Biochemist: The target is mouse WD repeat-containing protein 54 (Wdr54), with this sequence: MFRRERSIPLRSSAAALSNNLSVLQLPARDLTHFGVVHGPSAQLLSAAPEGVPLAQRQLHVKEGAGVSPPLITQVHWCVLPFRVLLVLTSHRGIQMYESDGSVMVYWHALDSGDASSVQAMFARGIAASVHFICVGTCSGRVLVFDIPAKGPNIVLSEELAGHQTPITDIATERAQGQDGVADMVTADDSGVLCVWRSGPEFTLLTRIPGFGVPCPSVQLWQGIVAAGYGNGQVRLYDASTGALHVQISAHARTISALDLAPEVGKLLSAAEDTFVHIWKLNRNPESGSIEVEHCHGECISDTQVCGARFCDPLGSSFAVTGYDLAEILRFGTV

The starting nanobody has this sequence: EVQLLESGGGEVQPGGSLRLSCAASGFTFSSYEMSWYRQAPGKQREWVSHIHSGGGTSYAESVKGRFTISRDNAKNTLYLQMSSLRAEDTAVYYCARYSDWWAIEMDVWGQGTLVTVKP

The two are predicted to dock like this:
Amino acid sequence: MFRRERSIPLRSSAAALSNNLSVLQLPARDLTHFGVVHGPSAQLLSAAPEGVPLAQRQLHVKEGAGVSPPLITQVHWCVLPFRVLLVLTSHRGIQMYESDGSVMVYWHALDSGDASSVQAMFARGIAASVHFICVGTCSGRVLVFDIPAKGPNIVLSEELAGHQTPITDIATERAQGQDGVADMVTADDSGVLCVWRSGPEFTLLTRIPGFGVPCPSVQLWQGIVAAGYGNGQVRLYDASTGALHVQISAHARTISALDLAPEVGKLLSAAEDTFVHIWKLNRNPESGSIEVEHCHGECISDTQVCGARFCDPLGSSFAVTGYDLAEILRFGTV
Amino acid sequence: EVQLLESGGGEVQPGGSLRLSCAASGFTFSSYEMSWYRQAPGKQREWVSHIHSGGGTSYAESVKGRFTISRDNAKNTLYLQMSSLRAEDTAVYYCARYSDWWAIEMDVWGQGTLVTVKP
Repeated sequence: MFRRERSIPLRSSAAALSNNLSVLQLPARDLTHFGVVHGPSAQLLSAAPEGVPLAQRQLHVKEGAGVSPPLITQVHWCVLPFRVLLVLTSHRGIQMYESDGSVMVYWHALDSGDASSVQAMFARGIAASVHFICVGTCSGRVLVFDIPAKGPNIVLSEELAGHQTPITDIATERAQGQDGVADMVTADDSGVLCVWRSGPEFTLLTRIPGFGVPCPSVQLWQGIVAAGYGNGQVRLYDASTGALHVQISAHARTISALDLAPEVGKLLSAAEDTFVHIWKLNRNPESGSIEVEHCHGECISDTQVCGARFCDPLGSSFAVTGYDLAEILRFGTV
Repeated sequence: EVQLLESGGGEVQPGGSLRLSCAASGFTFSSYEMSWYRQAPGKQREWVSHIHSGGGTSYAESVKGRFTISRDNAKNTLYLQMSSLRAEDTAVYYCARYSDWWAIEMDVWGQGTLVTVKP
């Protein structure tokens, strides 16, 4: 049973932006880092479960000479085998920081070149895959950056072509990765999903066609692709075959966030309909079919949910951001 | 120079007790979060316990109820009181410091002190 806990104040309200809340879980220290996007800035907060923020920092979009507005699309802590980088995507490009946000170690400008395009450029969708950081773009290309164990020698090593509309979200397999290999799912504004396997080059394993609805948020766990759609559906696919196993009319409005507690197989869905739901995912051991059970529903009155994340690997607590809400709401089990 | 020096390790029978100490120097000890880690032969280093600058504590499940972390800011010393020791507690124990709230890795480690629980 979840109960409302003390909220964490924000300097400004959360933006009406899908996936606008990110966390870095530090359970050994009983501590969570939060990142919340609003316009050209992101607020970083470090807080213990019971208390006020213990530390705060603000990041800004890098000044650029372009027609693109200086808006941030996402921030995300990319946990790699050798280091953790905080990655910020925006209409200017991609900024990578040390994990505490204090030092920018890499900048990649999105450059439309000399094309006479009036289309806004932006990056959106961030995930770590082994020693790579993958970032989506508005063209549907996914940029793959090779991250060294130390220092700023980050290299754009590959571009993935699998989508023809803007990338909305990227997620890496939440279960174990083996021998430098990890599966990754990418999603786009048309609802197309692609499953990739990392390696010397990334390989497309599965392409799941869209059905006319955007897919703002996606997760991958134990070979299960969980996708949250603009019509409020949650769909669960087998990552290896692309087969749809479960379709849930989970929300009345666009799903704005999905998260997963990997140690217990719990999926969190949150939407503009003001609800957060928690689901338990399983596979039937005899048939291999993906199954789902509803565990909890929470109504967040007075706001559209823009972000939601578990604060621990067991799914014992979660945090919520909402449009025009100048605080992070928190919920925990007794 | 920042330094951490562990002491208090030794041999003990199962069910026995030991108190480890970690003497800190070269920094304002009271302002930093501190942890104990351990490494058994042939295994990866694992987290044991953590204490915040304000005194809040946390423990790994394998040691909860048996180990107590504490600090004496006047003596710049971190402690680990171990009781009900088991053979699986045999390891080199390290104290370590976080650089700040944002850090995800320890920036300073001690050299370690060996604890052996004889069968």

Structural biologist: All the structures and binding effects we discuss are computed predictions, and none is a laboratory measurement.

Biochemist: Numbering each chain sequentially, what does S58H in the binder's CDR2 do?

Structural biologist: Predicted affinity is essentially unchanged, so the starting design remains our reference, the best so far. The model cannot place the nanobody reliably with either serine or histidine here, which leaves no trustworthy contacts to compare.

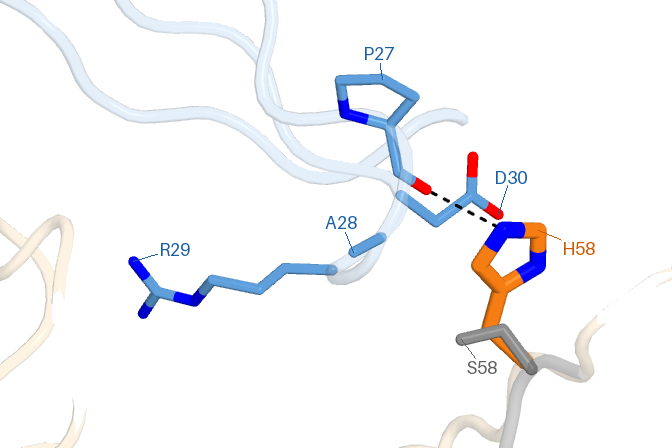
The binder's S58H swap, with the old side chain in gray, the new one in orange, and target residues P27, A28, R29 and D30 in blue. In every panel, a dashed line is a polar contact in that particular model; the description keeps to bonds found in a majority of the models.

Biochemist: What about asparagine at that position, S58N?

Structural biologist: Predicted affinity increases greatly, and this variant becomes the reference. The nanobody now has a well-defined placement, with its N58 hydrogen bonding to the backbone of P27 and A28 in a target helix. Asparagine's amide reaches farther than serine's hydroxyl and is more compact than histidine's ring, so it plausibly has the geometry to meet that backbone.

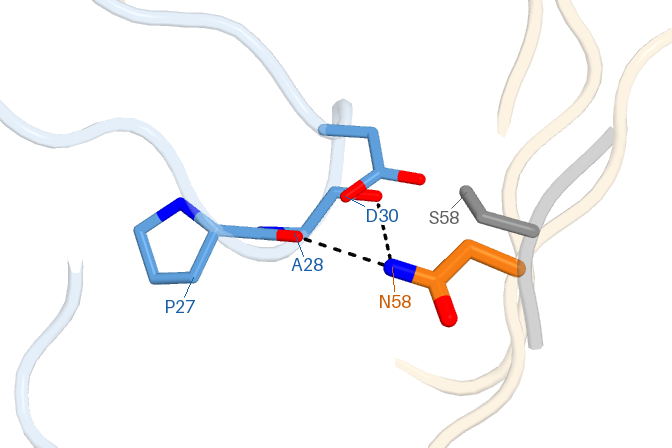
The binder's S58N swap, shown with target residues P27, A28 and D30.

Biochemist: With N58 in place, how does G56Q, also in CDR2, fare?

Structural biologist: The modelled interaction is about as strong as before, and the swap is not kept. Glycine has no consistent partner on the target, and glutamine only grazes the target's loop residue E50. Elsewhere, binder H50 settles against target A28, while binder W101 loses a backbone hydrogen bond to target R29. These small changes may offset one another.

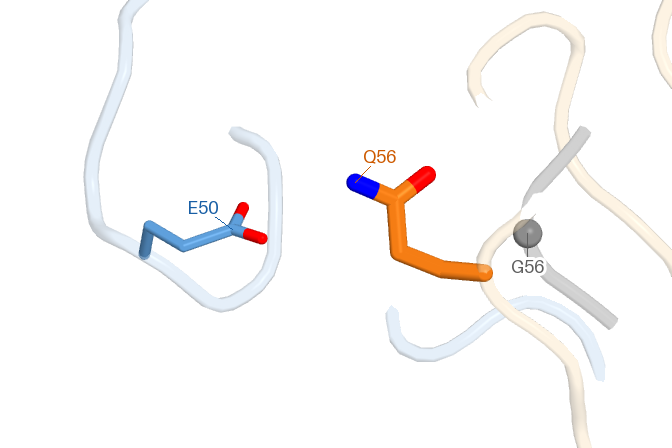
The binder's G56Q swap, shown with target residue E50.

Biochemist: What happens with A103T in CDR3?

Structural biologist: That variant is a far poorer predicted binder, so alanine stays. In the reference, binder A103 makes a backbone hydrogen bond to R29 in the target helix. With threonine, the model no longer finds a convincing bound arrangement. Threonine has the same backbone atoms, but its bulkier, branched side chain may crowd the site or shift the loop out of bonding position.

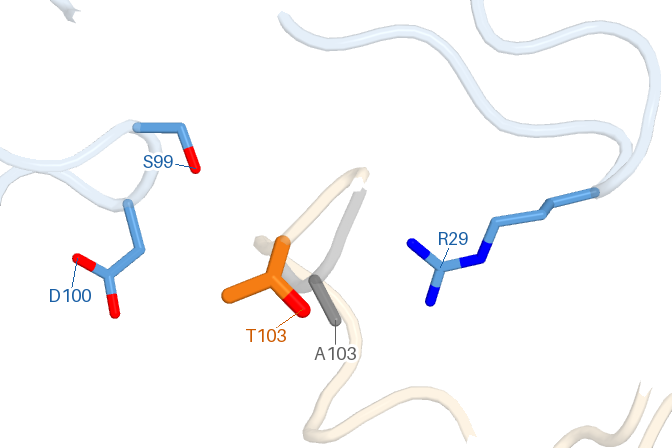
The binder's A103T swap, with target residues R29, S99 and D100.

Biochemist: Back in CDR2, what does G56F give?

Structural biologist: It is computed to be roughly neutral, and the reference keeps its glycine. Where glycine makes no lasting contact, the phenyl ring rests on P49 in a target loop. Binder H52, N58 and W101 also gain contact with target L31, D30 and A55, respectively. Aromatic rings often sit well on proline, so the contacts do not explain the lack of benefit.

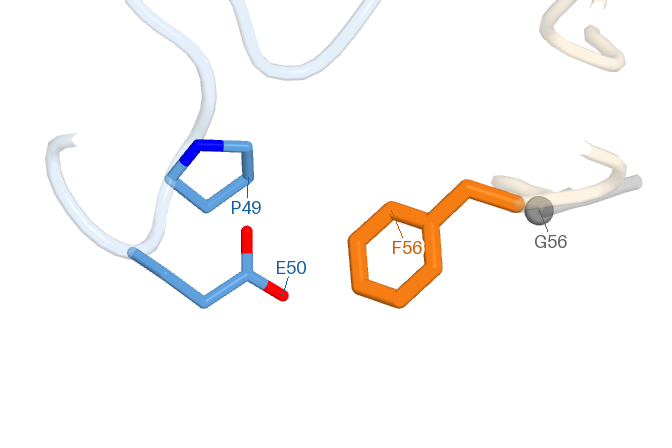
The binder's G56F swap, with target residues P49 and E50.

Biochemist: And exchanging one aromatic residue for another in CDR3, W102Y?

Structural biologist: Predicted affinity decreases sharply, and tryptophan is retained. Binder W102 makes a backbone hydrogen bond to target H33. It also nestles against the target's strand residues H33, L44, L45, S46, A55, Q56 and R57, and its loop residue D100. With tyrosine, the placement of the whole nanobody becomes uncertain. My inference is that this site needs the broad surface of the indole, which a smaller ring cannot supply.

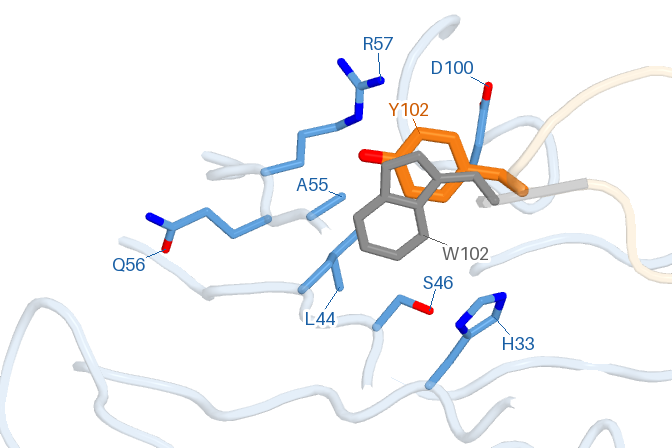
The binder's W102Y swap, with target residues H33, L44, S46, A55, Q56, R57 and D100.

Biochemist: How does G56H in CDR2 compare with the reference?

Structural biologist: The modelled interaction gets much stronger, so the reference now carries H56 along with N58. Unlike glycine, histidine reaches D30, a target strand residue just past the helix, lying against it and forming a hydrogen bond. An imidazole can donate a hydrogen bond to a carboxylate while offering a flat face for packing, which may contribute to the gain.

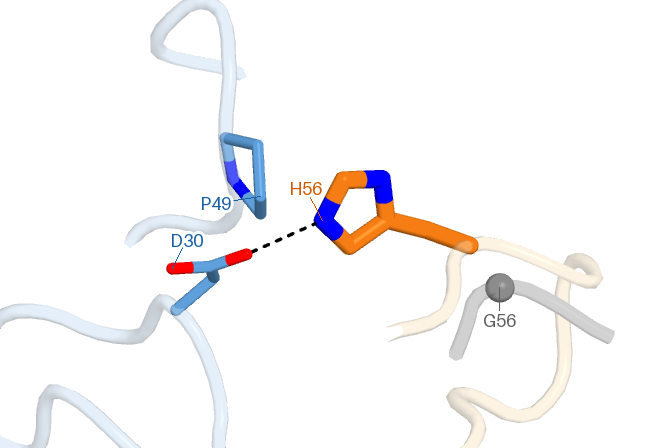
The binder's G56H swap, with target residues D30 and P49.

Biochemist: What does an acidic residue in CDR3 do, as in Y98E?

Structural biologist: This variant is far less likely to bind, by the model, and is set aside. Binder Y98 lies against target R29, whereas the glutamate variant has no dependable docking position. Glutamate might seem a natural partner for arginine, but arginine also packs well on aromatic rings. The result suggests that tyrosine's surface matters more here than an opposite charge.

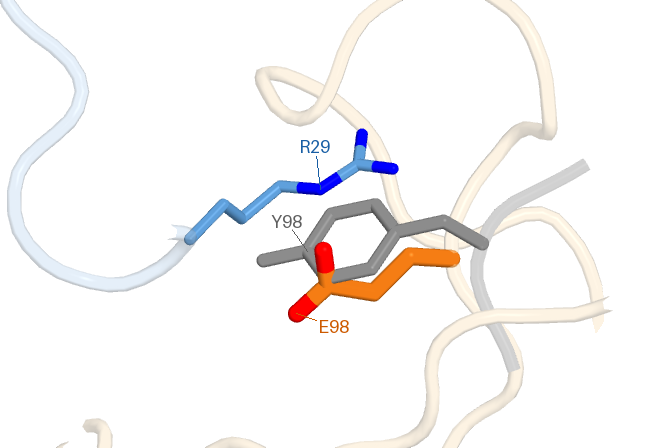
The binder's Y98E swap, shown with target residue R29.

Biochemist: What about a larger ring in CDR2, H56W?

Structural biologist: Predicted affinity holds about level, so histidine remains. Tryptophan gives up the hydrogen bond and packing with target D30 and leans on the target's loop residues A48 and P49 instead. Binder D100 also comes close to the target's own D100, bringing like charges together.

Since tryptophan matches histidine, the bond to target D30 appears replaceable, perhaps by packing on the loop. Yet phenylalanine also reaches that loop and does no better than glycine, so the contacts only partly explain this position.

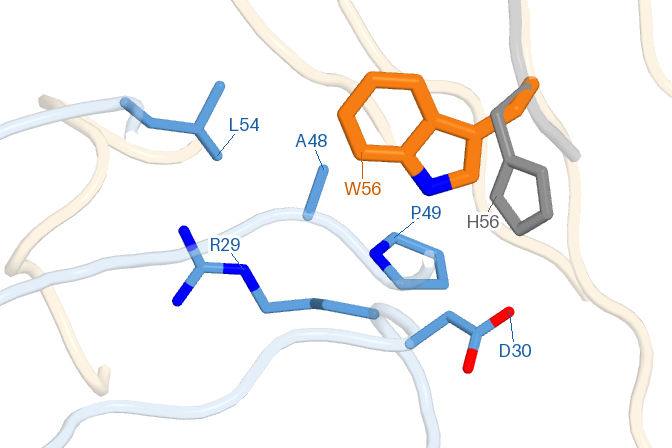
The binder's H56W swap, with target residues R29, D30, A48, P49 and L54.

Biochemist: Elsewhere in CDR2, how does H52D turn out?

Structural biologist: It is computed to be highly unfavorable, and the reference stands. Binder H52 hydrogen bonds to the backbone of target R29, while aspartate finds no stable partner. Binder H50 gains packing on target A28, and binder W102 regains its backbone hydrogen bond to target H33, but these do not compensate. A charged aspartate side chain cannot donate a hydrogen bond to a backbone carbonyl, and the target's acidic D30 and E50 may also repel it.

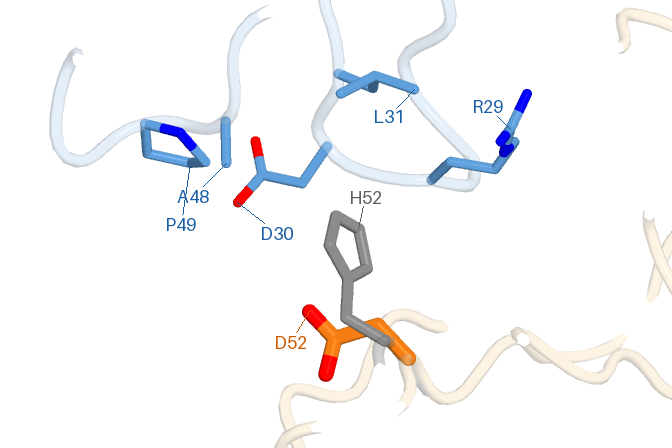
The binder's H52D swap, with target residues R29, D30, L31, A48 and P49.

Biochemist: And arginine there, H52R?

Structural biologist: It is a slightly better predicted binder, and R52 joins H56 and N58 in the reference. Arginine preserves histidine's hydrogen bond to the backbone of target R29, adds one to the backbone of target D30, and forms a salt bridge with target E50. A long, positive hydrogen bond donor seems to suit this acidic patch, although the advantage is small. The backbone bond from binder W102 to target H33 returns too, but it also does so with aspartate, so it cannot explain the difference between those swaps.

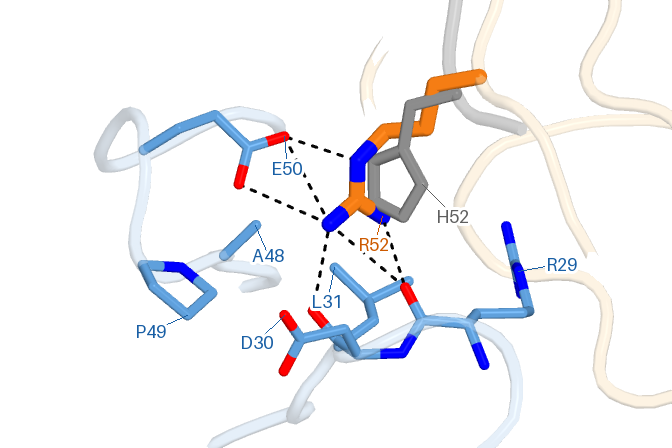
The binder's H52R swap, with target residues R29, D30, L31, A48, P49 and E50.

Biochemist: In CDR3, what is the effect of Y98S?

Structural biologist: The modelled interaction gets much weaker, so tyrosine stays. The reference has that ring against target R29, but with serine the model cannot settle on how the proteins meet. Serine offers a hydroxyl with little of tyrosine's reach or surface, which again points to a need for packing.

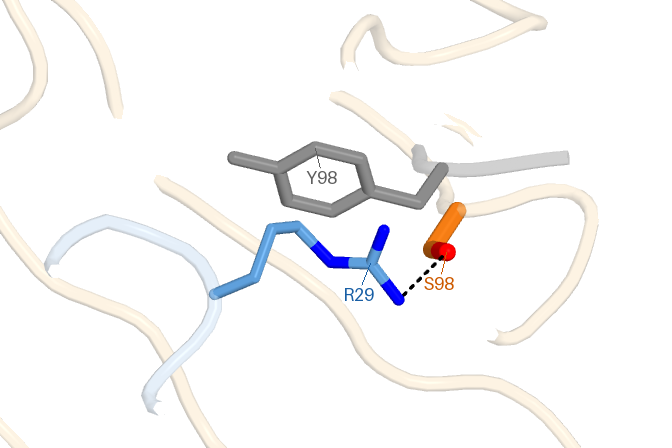
The binder's Y98S swap, shown with target residue R29.

Biochemist: And a hydrophobic side chain at that position, Y98M?

Structural biologist: Predicted affinity decreases, though less severely than with serine, and the reference is unchanged. Methionine still lies against target R29, as tyrosine does. However, binder W101 trades its contact with target L54 for S46 and P53, and binder I104 loses touch with target S99. A flexible hydrophobic chain may replace some of the ring's packing without holding CDR3 in the same shape.

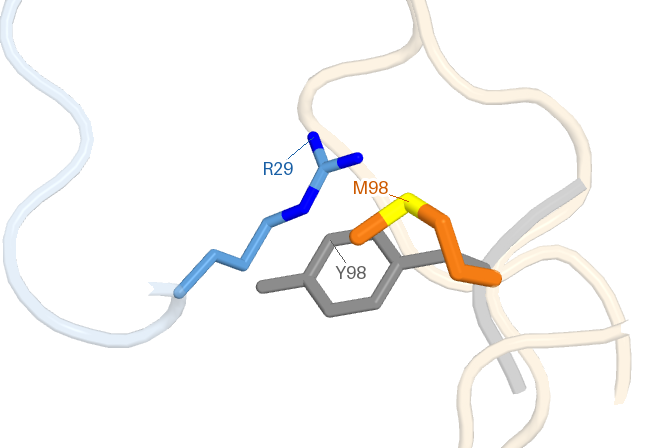
The binder's Y98M swap, shown with target residue R29.

Biochemist: Staying in CDR3, how does W102L do?

Structural biologist: By the model, it is much less likely to bind, and the swap is dropped. Leucine keeps the backbone hydrogen bond to target H33 and still touches target H33, L44 and D100, but lacks tryptophan's contacts with L45, S46, A55, Q56 and R57.

Its neighbors rearrange as well. Binder W101 moves from target L31 and L54 to L45 and S46, binder I104 leaves target S99, and binder D100 gains a salt bridge with target R57. Taken with the tyrosine result, this suggests that the site depends on tryptophan's size and shape.

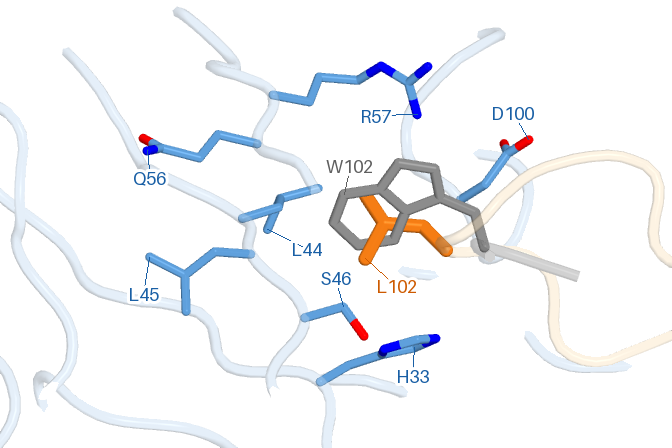
The binder's W102L swap, with target residues H33, L44, L45, S46, Q56, R57 and D100.

Biochemist: Which variant comes out best overall?

Structural biologist: The one combining S58N, G56H and H52R. It is a far better predicted binder than the start, and its interface is modelled with confidence. Its sequence is: EVQLLESGGGEVQPGGSLRLSCAASGFTFSSYEMSWYRQAPGKQREWVSHIRSGGHTNYAESVKGRFTISRDNAKNTLYLQMSSLRAEDTAVYYCARYSDWWAIEMDVWGQGTLVTVKP

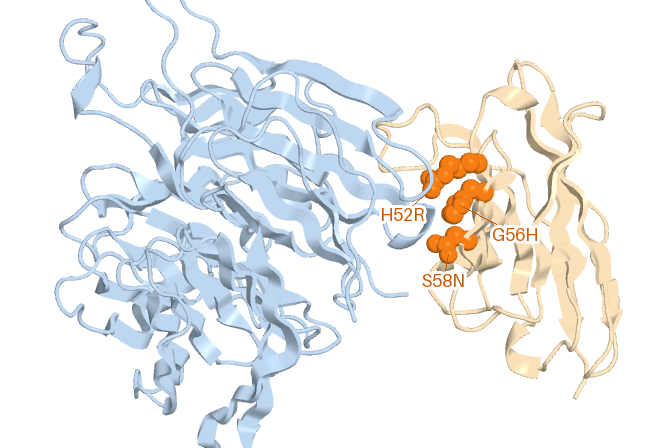
The whole final complex, with the target in pale blue, the binder in pale orange, and side chains that differ from the start as orange spheres.

Biochemist: So what does this target want from a binder?

Structural biologist: The predictions favor a binder that surrounds target R29 and covers the neighboring strands. Binder E33 forms a salt bridge with that arginine, binder H50 and Y98 pack against it, and binder D100, W101 and A103 make backbone hydrogen bonds to it. On the strands, binder W102 spans the broad site around target H33, while binder W101 covers target L31, L54 and A55. Binder I104 meets target V84 and S99, and the binder's framework W47 rests on target A28. Several of these positions are never varied, so their roles rest on the modelled structure alone.

In CDR2, the predictions favor asparagine at 58 to bond with the helix backbone, histidine or tryptophan at 56, and a hydrogen bond donor at 52, with arginine slightly ahead of histidine. In CDR3, they favor tyrosine's ring at 98, the full bulk of tryptophan at 102 and a small alanine at 103. They argue against serine or histidine at 58, acidic residues at 52 or 98, small or flexible replacements at 98, smaller side chains at 102, and a branched threonine at 103.